The starting design is a 122-residue nanobody directed at the spider toxin CSTX-20. Every structure and binding change described here is a model's prediction, not a measurement. Residues are numbered sequentially along each chain, not by an antibody scheme.

Target: MNRIILAAFVICAYLAVCEAKKCSSQSDCADDECCIQVTRFLSPTCRKLKQKDDFCLSEETKNEDKYLFACPCAPGLKCKPEKTTDDNGIVTFLNTRCVEE

Starting design: QVQLVESGGGLVQPGGSLRLSCAASGFTFDDYAMGWYRQAPGKQRELVARFVDEDNTLYADSVKGRFTISGDNAKNTVYLQMNSLKPEDTAVYYCNALDLLLVLRDGFRLYWGQGTQVTVSS

The predicted pose of the binder on its target:
């Protein structure tokens, strides 16, 4: 495996994330985007709303300023798990996708 | 086993203060996003505050400016300082941990504490 080619893919993926428009609130982003803090190490950026069949986080993580971890599903979609298990207060959501209402 | 134990609830007069604590065990504090939820009688459970780190916190609009969430990594503990309490803050408060490690496997996990009662009345 050419390590230079692999490193270039990783760098390009990182640069694409770093080139996302920075935001401080939802109003800084387009109508089809959300202001999201993906990790504690990066500034909030605008990213596209989740589309049909995209992985989503069904836990509400929004205030008036930004979303944490993942953008919500686009309007007309809801985030629904394929399987949910509850083991003594440990709730696991599997294959959670944006689906049509 | 992951375990979340809340403490610090009680009865307090309007305008008073309480500090909730949630001690976590069975995981490394930095691997999870900790939070506080509350549920008043007849209402849905709602997010009160989420702690990612000292620079990245979220608050519900109804508590913004009155409540402060913080964490102590050395003690695996998250705190909710509740000031200027109002009767509408009366609820059971639940500690929650969000496990994001399953995101790479198209899933996620929530851990819930058993809750602590906060009552604000004269």
């Amino acid at each position: 495996m050419n390590r230079i080619i692999l490193a270039a893919f990783v760098i390009c993926a990182y640069l694409a994330v770093c080139e996302a428009k920075k935001c401080s609130s939802q109003s800084d982003c387009a109508d089809d985007e959300c202001c999201i803090q993906v990790t504690r190490f990066l500034s909030p950026t605008c990213r596209k709303l989740k589309q049909k069949d995209d992985f989503c986080l069904s836990e509400e993580t929004k205030n008036e300023d930004k979303y944490l971890f993942a953008c919500p599903c686009a309007p007309g979609l809801k985030c629904k798990p394929e399987k949910t298990t509850d083991d003594n207060g440990i709730v696991t959501f599997l294959n959670t996708r944006c689906v049509e209402e | 086993q992951v375990q979340l134990v809340e403490s610090g609830g009680g009865l307090v007069q309007p305008g008073g203060s309480l500090r909730l604590s949630c001690a976590a065990s069975g995981f490394t504090f930095d691997d999870y996003a900790m939070g506080w939820y509350r549920q008043a009688p007849g209402k849905q459970r709602e997010l009160v505050a989420r702690f990612v780190d000292e620079d990245n916190t979220l608050y519900a609009d109804s508590v913004k400016g009155r409540f402060t969430i913080s964490g102590d990594n050395a003690k695996n503990t998250v705190y909710l300082q509740m000031n200027s309490l109002k009767p509408e803050d009366t609820a059971v408060y639940y500690c929650n941990a969000l496990d994001l490690l399953l995101v790479l496997r198209d899933g996620f996990r929530l851990y819930w504490g058993q809750g602590t009662q906060v009552t604000v009345s004269s």

The binder's CDR3 runs alongside a target strand, with F108, L110 and the adjoining framework residue W112 making backbone hydrogen bonds to the target's F93, V91 and G89. Binder residues A33, V52, L98 and L100 gather around the target's F69. CDR2 lies against the target's loops, where its R50 forms a salt bridge with the target's E59.

The first trial, D106A/Y111R, is predicted to be highly damaging. In the starting design, D106 forms a salt bridge with the target's R97 and a backbone hydrogen bond with its N95, while Y111 rests against the target's I90. Alanine cannot keep the salt bridge, but the variant cannot be placed reliably, so the cause is uncertain.

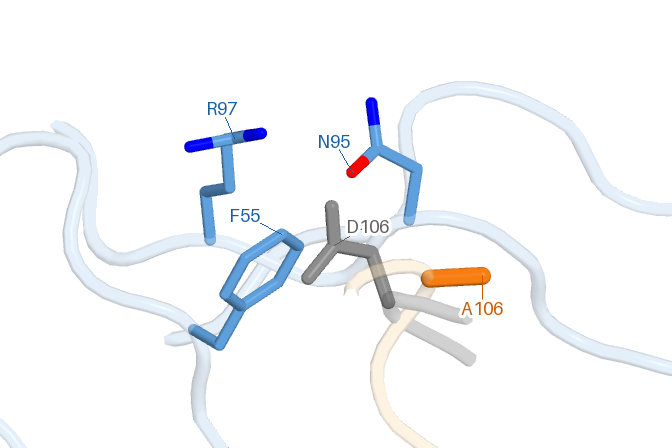
D106A near the target's F55, N95 and R97, with the old side chain in gray, the new one in orange and target residues in blue. Dashes in these pictures mark polar contacts in a single prediction; the text counts only contacts that most of the models share.

A33V/G107E/F108R scores far below the starting design. The substitutions enlarge a side chain touching the target's F69 and introduce charges at and beside position 108, where phenylalanine meets the target's L57, E59, F93 and T96. No dependable binding mode emerges to show which change matters.

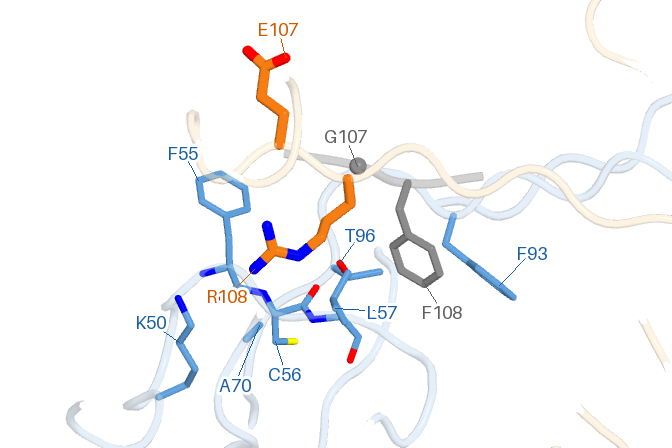
F108R and G107E near the target's F55, L57, F93 and T96.

G107I/F108E is predicted to be advantageous and becomes the running best. Like the glycine before it, I107 only grazes the target. E108 keeps the backbone bond to the target's F93 and the contact with its L57, and adds hydrogen bonds to the side chain of S58 and the backbone of S58 and E59. A carboxylate suits such donors, which may outweigh the nearby negative charge of the target's E59.

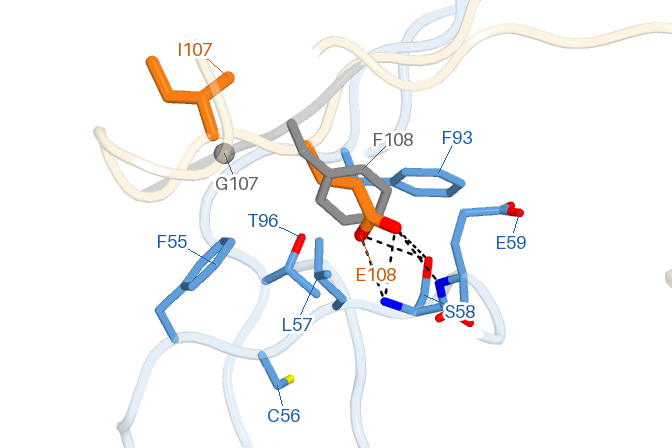
F108E and G107I with the target's L57, S58, E59 and F93.

Added to that design, R109Q/L110H/Y111R is expected to give a stronger binder and is carried forward. Q109 preserves the hydrogen bond to the target's T92 and now also lies against it. H110 keeps the backbone bond to the target's V91 and the contact with F93, and R111 takes over tyrosine's place on I90. The binder's E108 also no longer sits close to the target's E59, possibly easing repulsion. Y111R also appeared in the first trial, so it is evidently not prohibitive in itself.

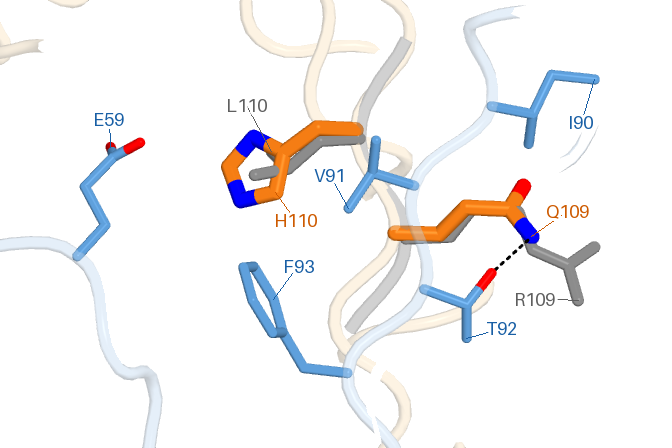
L110H and R109Q beside the target's E59 and I90 to F93.

L98F/V103F scores above the running best and replaces it. Beforehand, L98 touches the target's F69 and V103 its L57. Now both phenylalanines reach both residues, and F103 also meets the target's F55. The larger rings probably cover this hydrophobic patch more fully. The improvement comes even though the binder's Y37 and R50 lose their polar bonds to the target's E59.

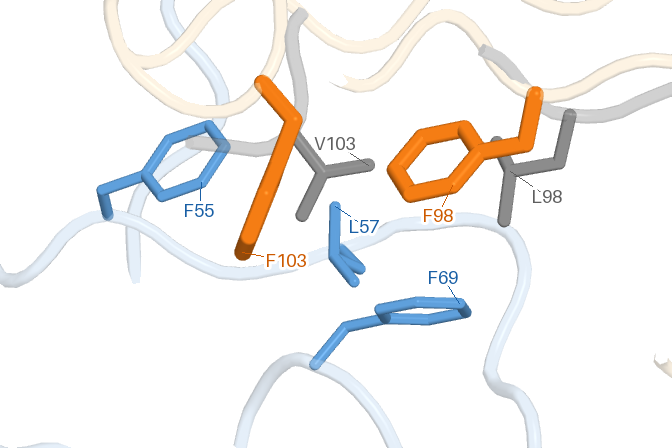
V103F and L98F against the target's F55, L57 and F69.

A33G/R111K is predicted to impair binding severely. A33 touches the target's F69 and R111 its I90, but neither replacement holds a lasting contact. The binder's E108 also loses its hydrogen bond to the target's S58 side chain. Even a lost methyl group and a charge-preserving swap can together be costly.

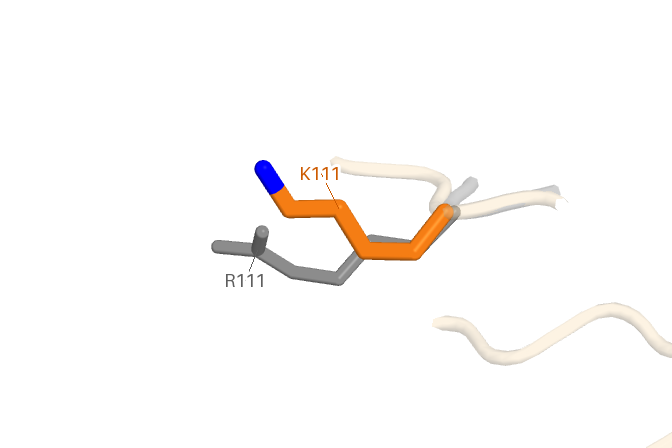
R111K, with the old binder laid onto the new pose and no target residue close enough to draw.

With D106Y/H110K, the design is expected to be a much weaker binder. Y106 lies against the target's F55, as aspartate does in the running best. K110 gains a salt bridge with the target's E59 but gives up histidine's contact with F93. The new charge pair may be poor compensation for that packing, although the tyrosine could also be responsible.

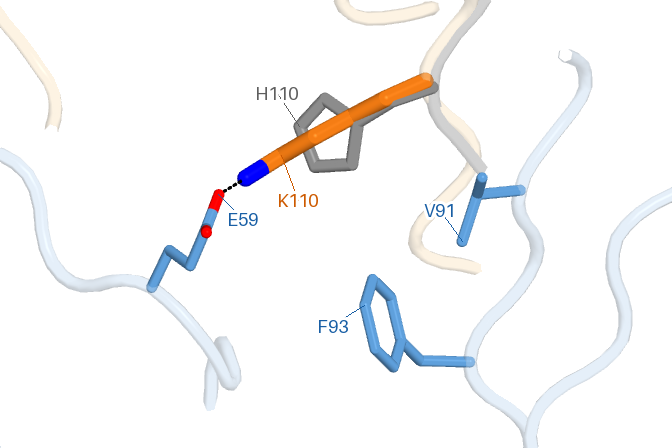
H110K with the target's E59, V91 and F93.

L101I/D106G/H110L also falls far below the running best. Position 101 has no consistent target contact with either side chain, and G106 merely brushes the target's F55. L110 keeps the backbone bond to the target's V91 but misses F93, while the binder's R50 and V52 lose contact with F69. Several small losses may be adding up.

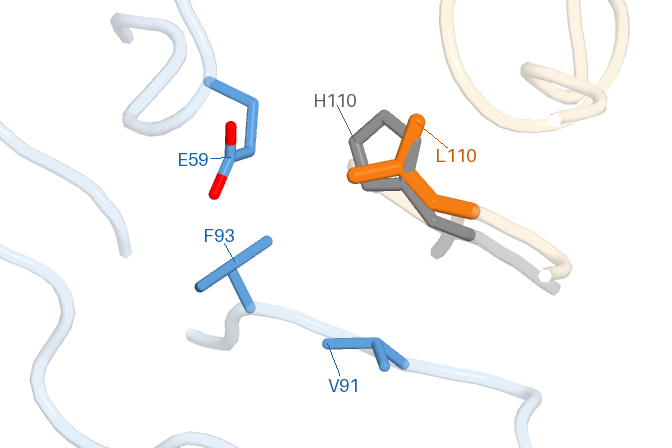
H110L beside the target's E59, V91 and F93.

The prediction for H110Y/R111Y is strongly damaging. Both tyrosines keep their predecessors' contacts, Y110 with the target's E59, V91 and F93, and Y111 with its I90, so the local picture does not explain the drop. Farther away, the binder's R50 and L58 lose their contacts with the target's F69 and K66, respectively.

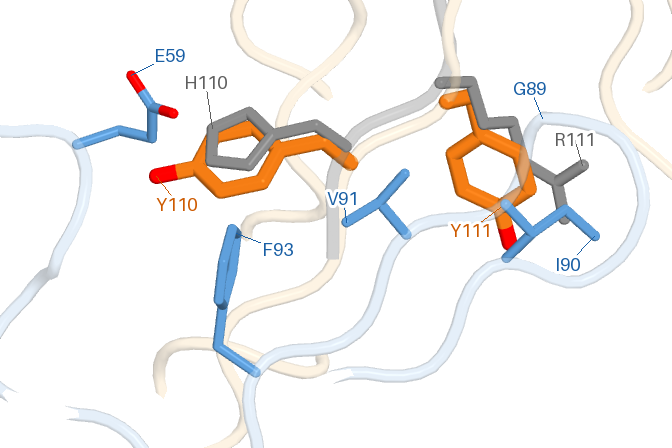
H110Y and R111Y near the target's E59, I90, V91 and F93.

A33I/E108F/H110M scores far lower than the running best. Restoring phenylalanine at 108 removes the carboxylate that bonds to the target's S58 and E59 backbone, while isoleucine adds bulk beside its F69 and methionine replaces the ring against F93. The modelled complex is too uncertain to separate these effects.

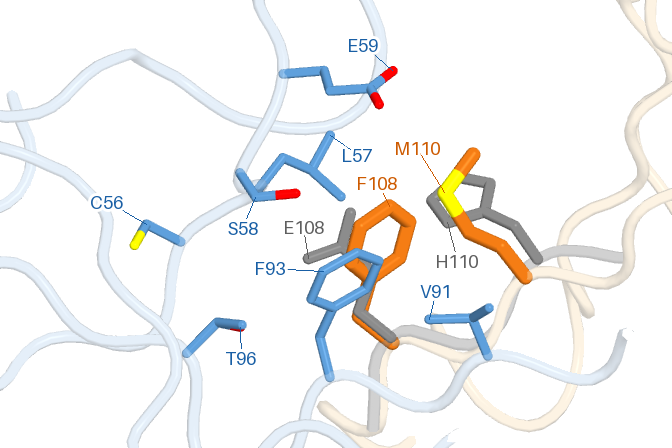
E108F and H110M near the target's L57, S58, E59 and F93.

D53Q/E108P is predicted to weaken binding greatly. In the running best, D53 forms a salt bridge with the target's R40, whereas neutral Q53 only skims its V38, T39 and L68. Proline has neither the carboxylate nor the backbone NH of E108, and the hydrogen bonds to the target's S58, E59 and F93 disappear. The binder adopts a different pose, with P108 against the target's F55 and N95.

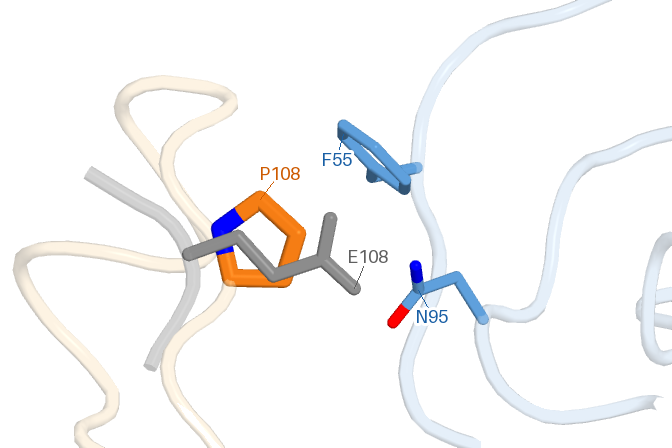
E108P with the target's F55 and N95, the old binder laid onto the new pose.

N56Q/Y59I is predicted to improve binding and becomes the running best. N56 rests only against the target's R40. The longer Q56 also reaches its Q37, T39 and L68 and hydrogen bonds to the Q37 backbone. I59 retains tyrosine's backbone bond to the target's N63, and the binder's D55 and T57 gain backbone hydrogen bonds with the target's Q37 and K66. Glutamine's reach is a plausible source of the gain, though it is not tested alone.

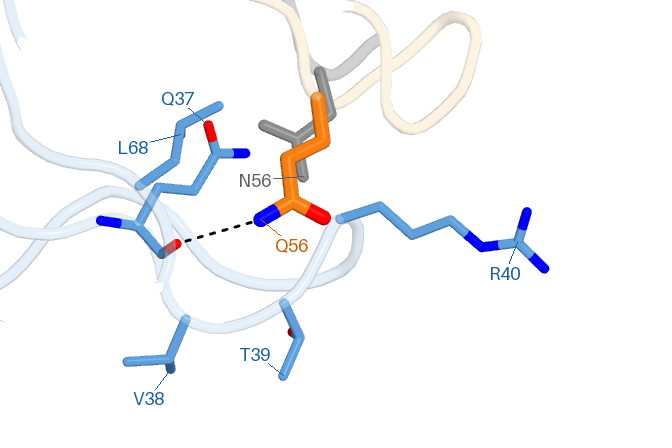
N56Q among the target's Q37, T39, R40 and L68.

A33F/F98I is expected to yield a far weaker binder. It puts a large ring where alanine meets the target's F69 and removes the ring that spans the target's L57 and F69. Crowding at one position and poorer coverage at the other are possible, but there is no trustworthy pose to confirm either.

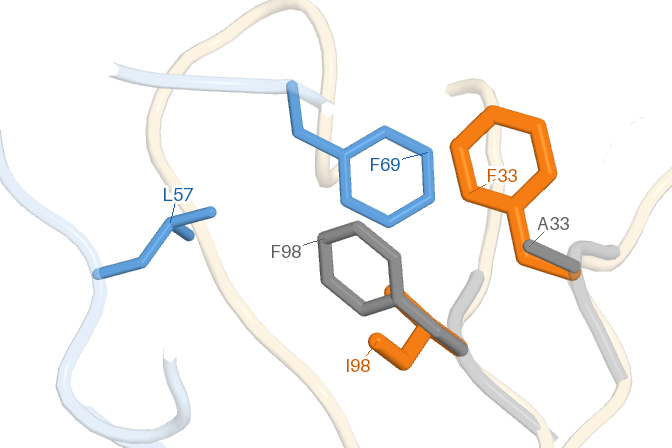
A33F and F98I by the target's L57 and F69, the variant laid onto the earlier design's pose.

D55N/L58K scores well below the running best, by a large margin. The binder's L58 nestles among the target's T61, K62, N63, K66 and L68. Lysine keeps only N63 as a packing partner, instead forming a salt bridge with the target's E60 and a hydrogen bond to the K62 backbone. N55 loses the bond to the target's Q37, and the pose shifts. The new polar contacts seem not to replace leucine's broad fit.

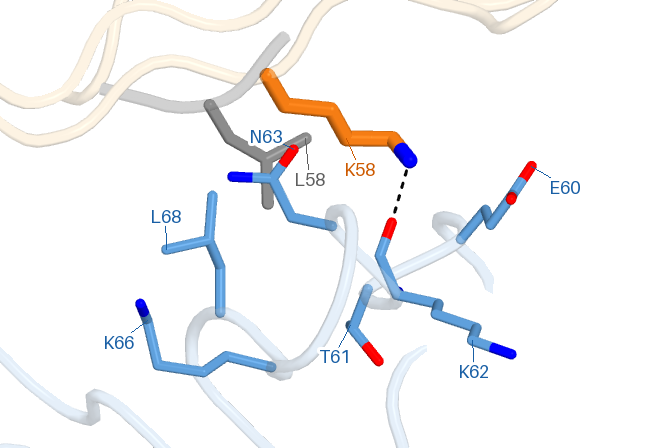
L58K with the target's loop residues E60 to N63, K66 and L68.

R50Q/H110V is predicted to be very damaging. Q50 keeps arginine's contacts with the target's T61, L68 and F69 and adds a hydrogen bond to T61. The short V110 holds the backbone bond to the target's V91 but reaches neither E59 nor F93, and the binder's W112 loses contact with V91. A looser fit along the strand is one likely explanation, although losing arginine's charge may also matter.

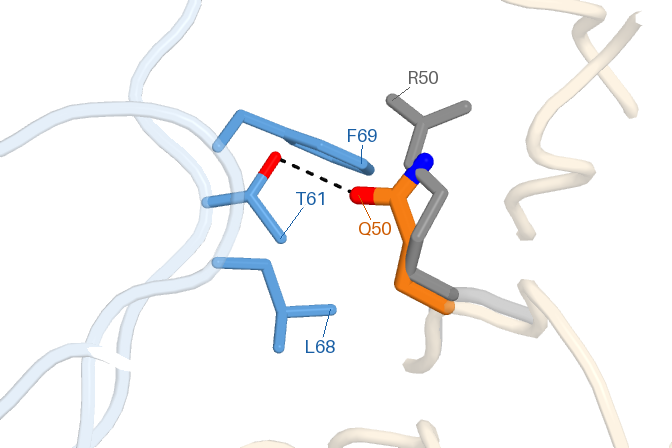
R50Q against the target's T61, L68 and F69.

F98L/R111L lands far below the running best in predicted binding. L111 still touches the target's I90, but L98 meets only its F69, leaving L57. The binder's Y37 and R50 regain their polar bonds to the target's E59 without rescuing the design. This fits the idea that covering the hydrophobic patch matters more than those bonds.

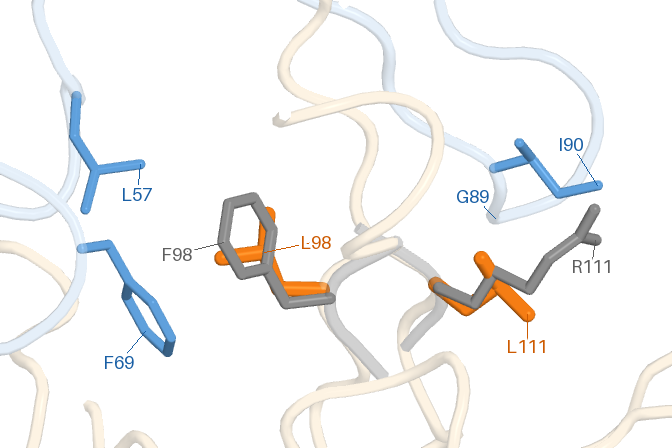
F98L and R111L near the target's L57, F69 and I90.

The best design overall is the one reached with N56Q/Y59I, carrying N56Q/Y59I/L98F/V103F/G107I/F108E/R109Q/L110H/Y111R. It scores far above the starting design, and its interface is modelled with confidence.

Final design: QVQLVESGGGLVQPGGSLRLSCAASGFTFDDYAMGWYRQAPGKQRELVARFVDEDQTLIADSVKGRFTISGDNAKNTVYLQMNSLKPEDTAVYYCNAFDLLLFLRDIEQHRWGQGTQVTVSS

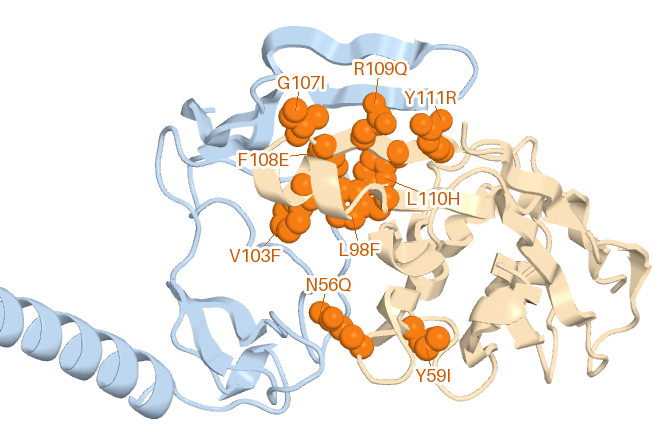
The whole final complex, with the target in pale blue, the binder in pale orange and side chains that differ from the start as orange spheres.

Against this target, the predictions favor a binder that covers the hydrophobic patch of F55, L57 and F69, using aromatic rings at binder positions 98 and 103 with a small alanine at 33. They favor backbone pairing along the target's G89 to F93, with glutamate at binder position 108 accepting hydrogen bonds from the target's S58 and E59, followed by glutamine, histidine and arginine at 109 to 111. In CDR2, they favor aspartate at 53 for the target's R40, glutamine at 56 to reach its Q37, and leucine at 58 against its T61 to L68 loop.

The changes to avoid, on these predictions, are trading packing for a lysine salt bridge, removing the ring at binder position 98 and putting proline into the paired segment. Every variant that replaces the binder's A33, D106 or H110 also scores far lower. Because substitutions always come in groups, these preferences are inferences from combinations, and none is established for a single residue.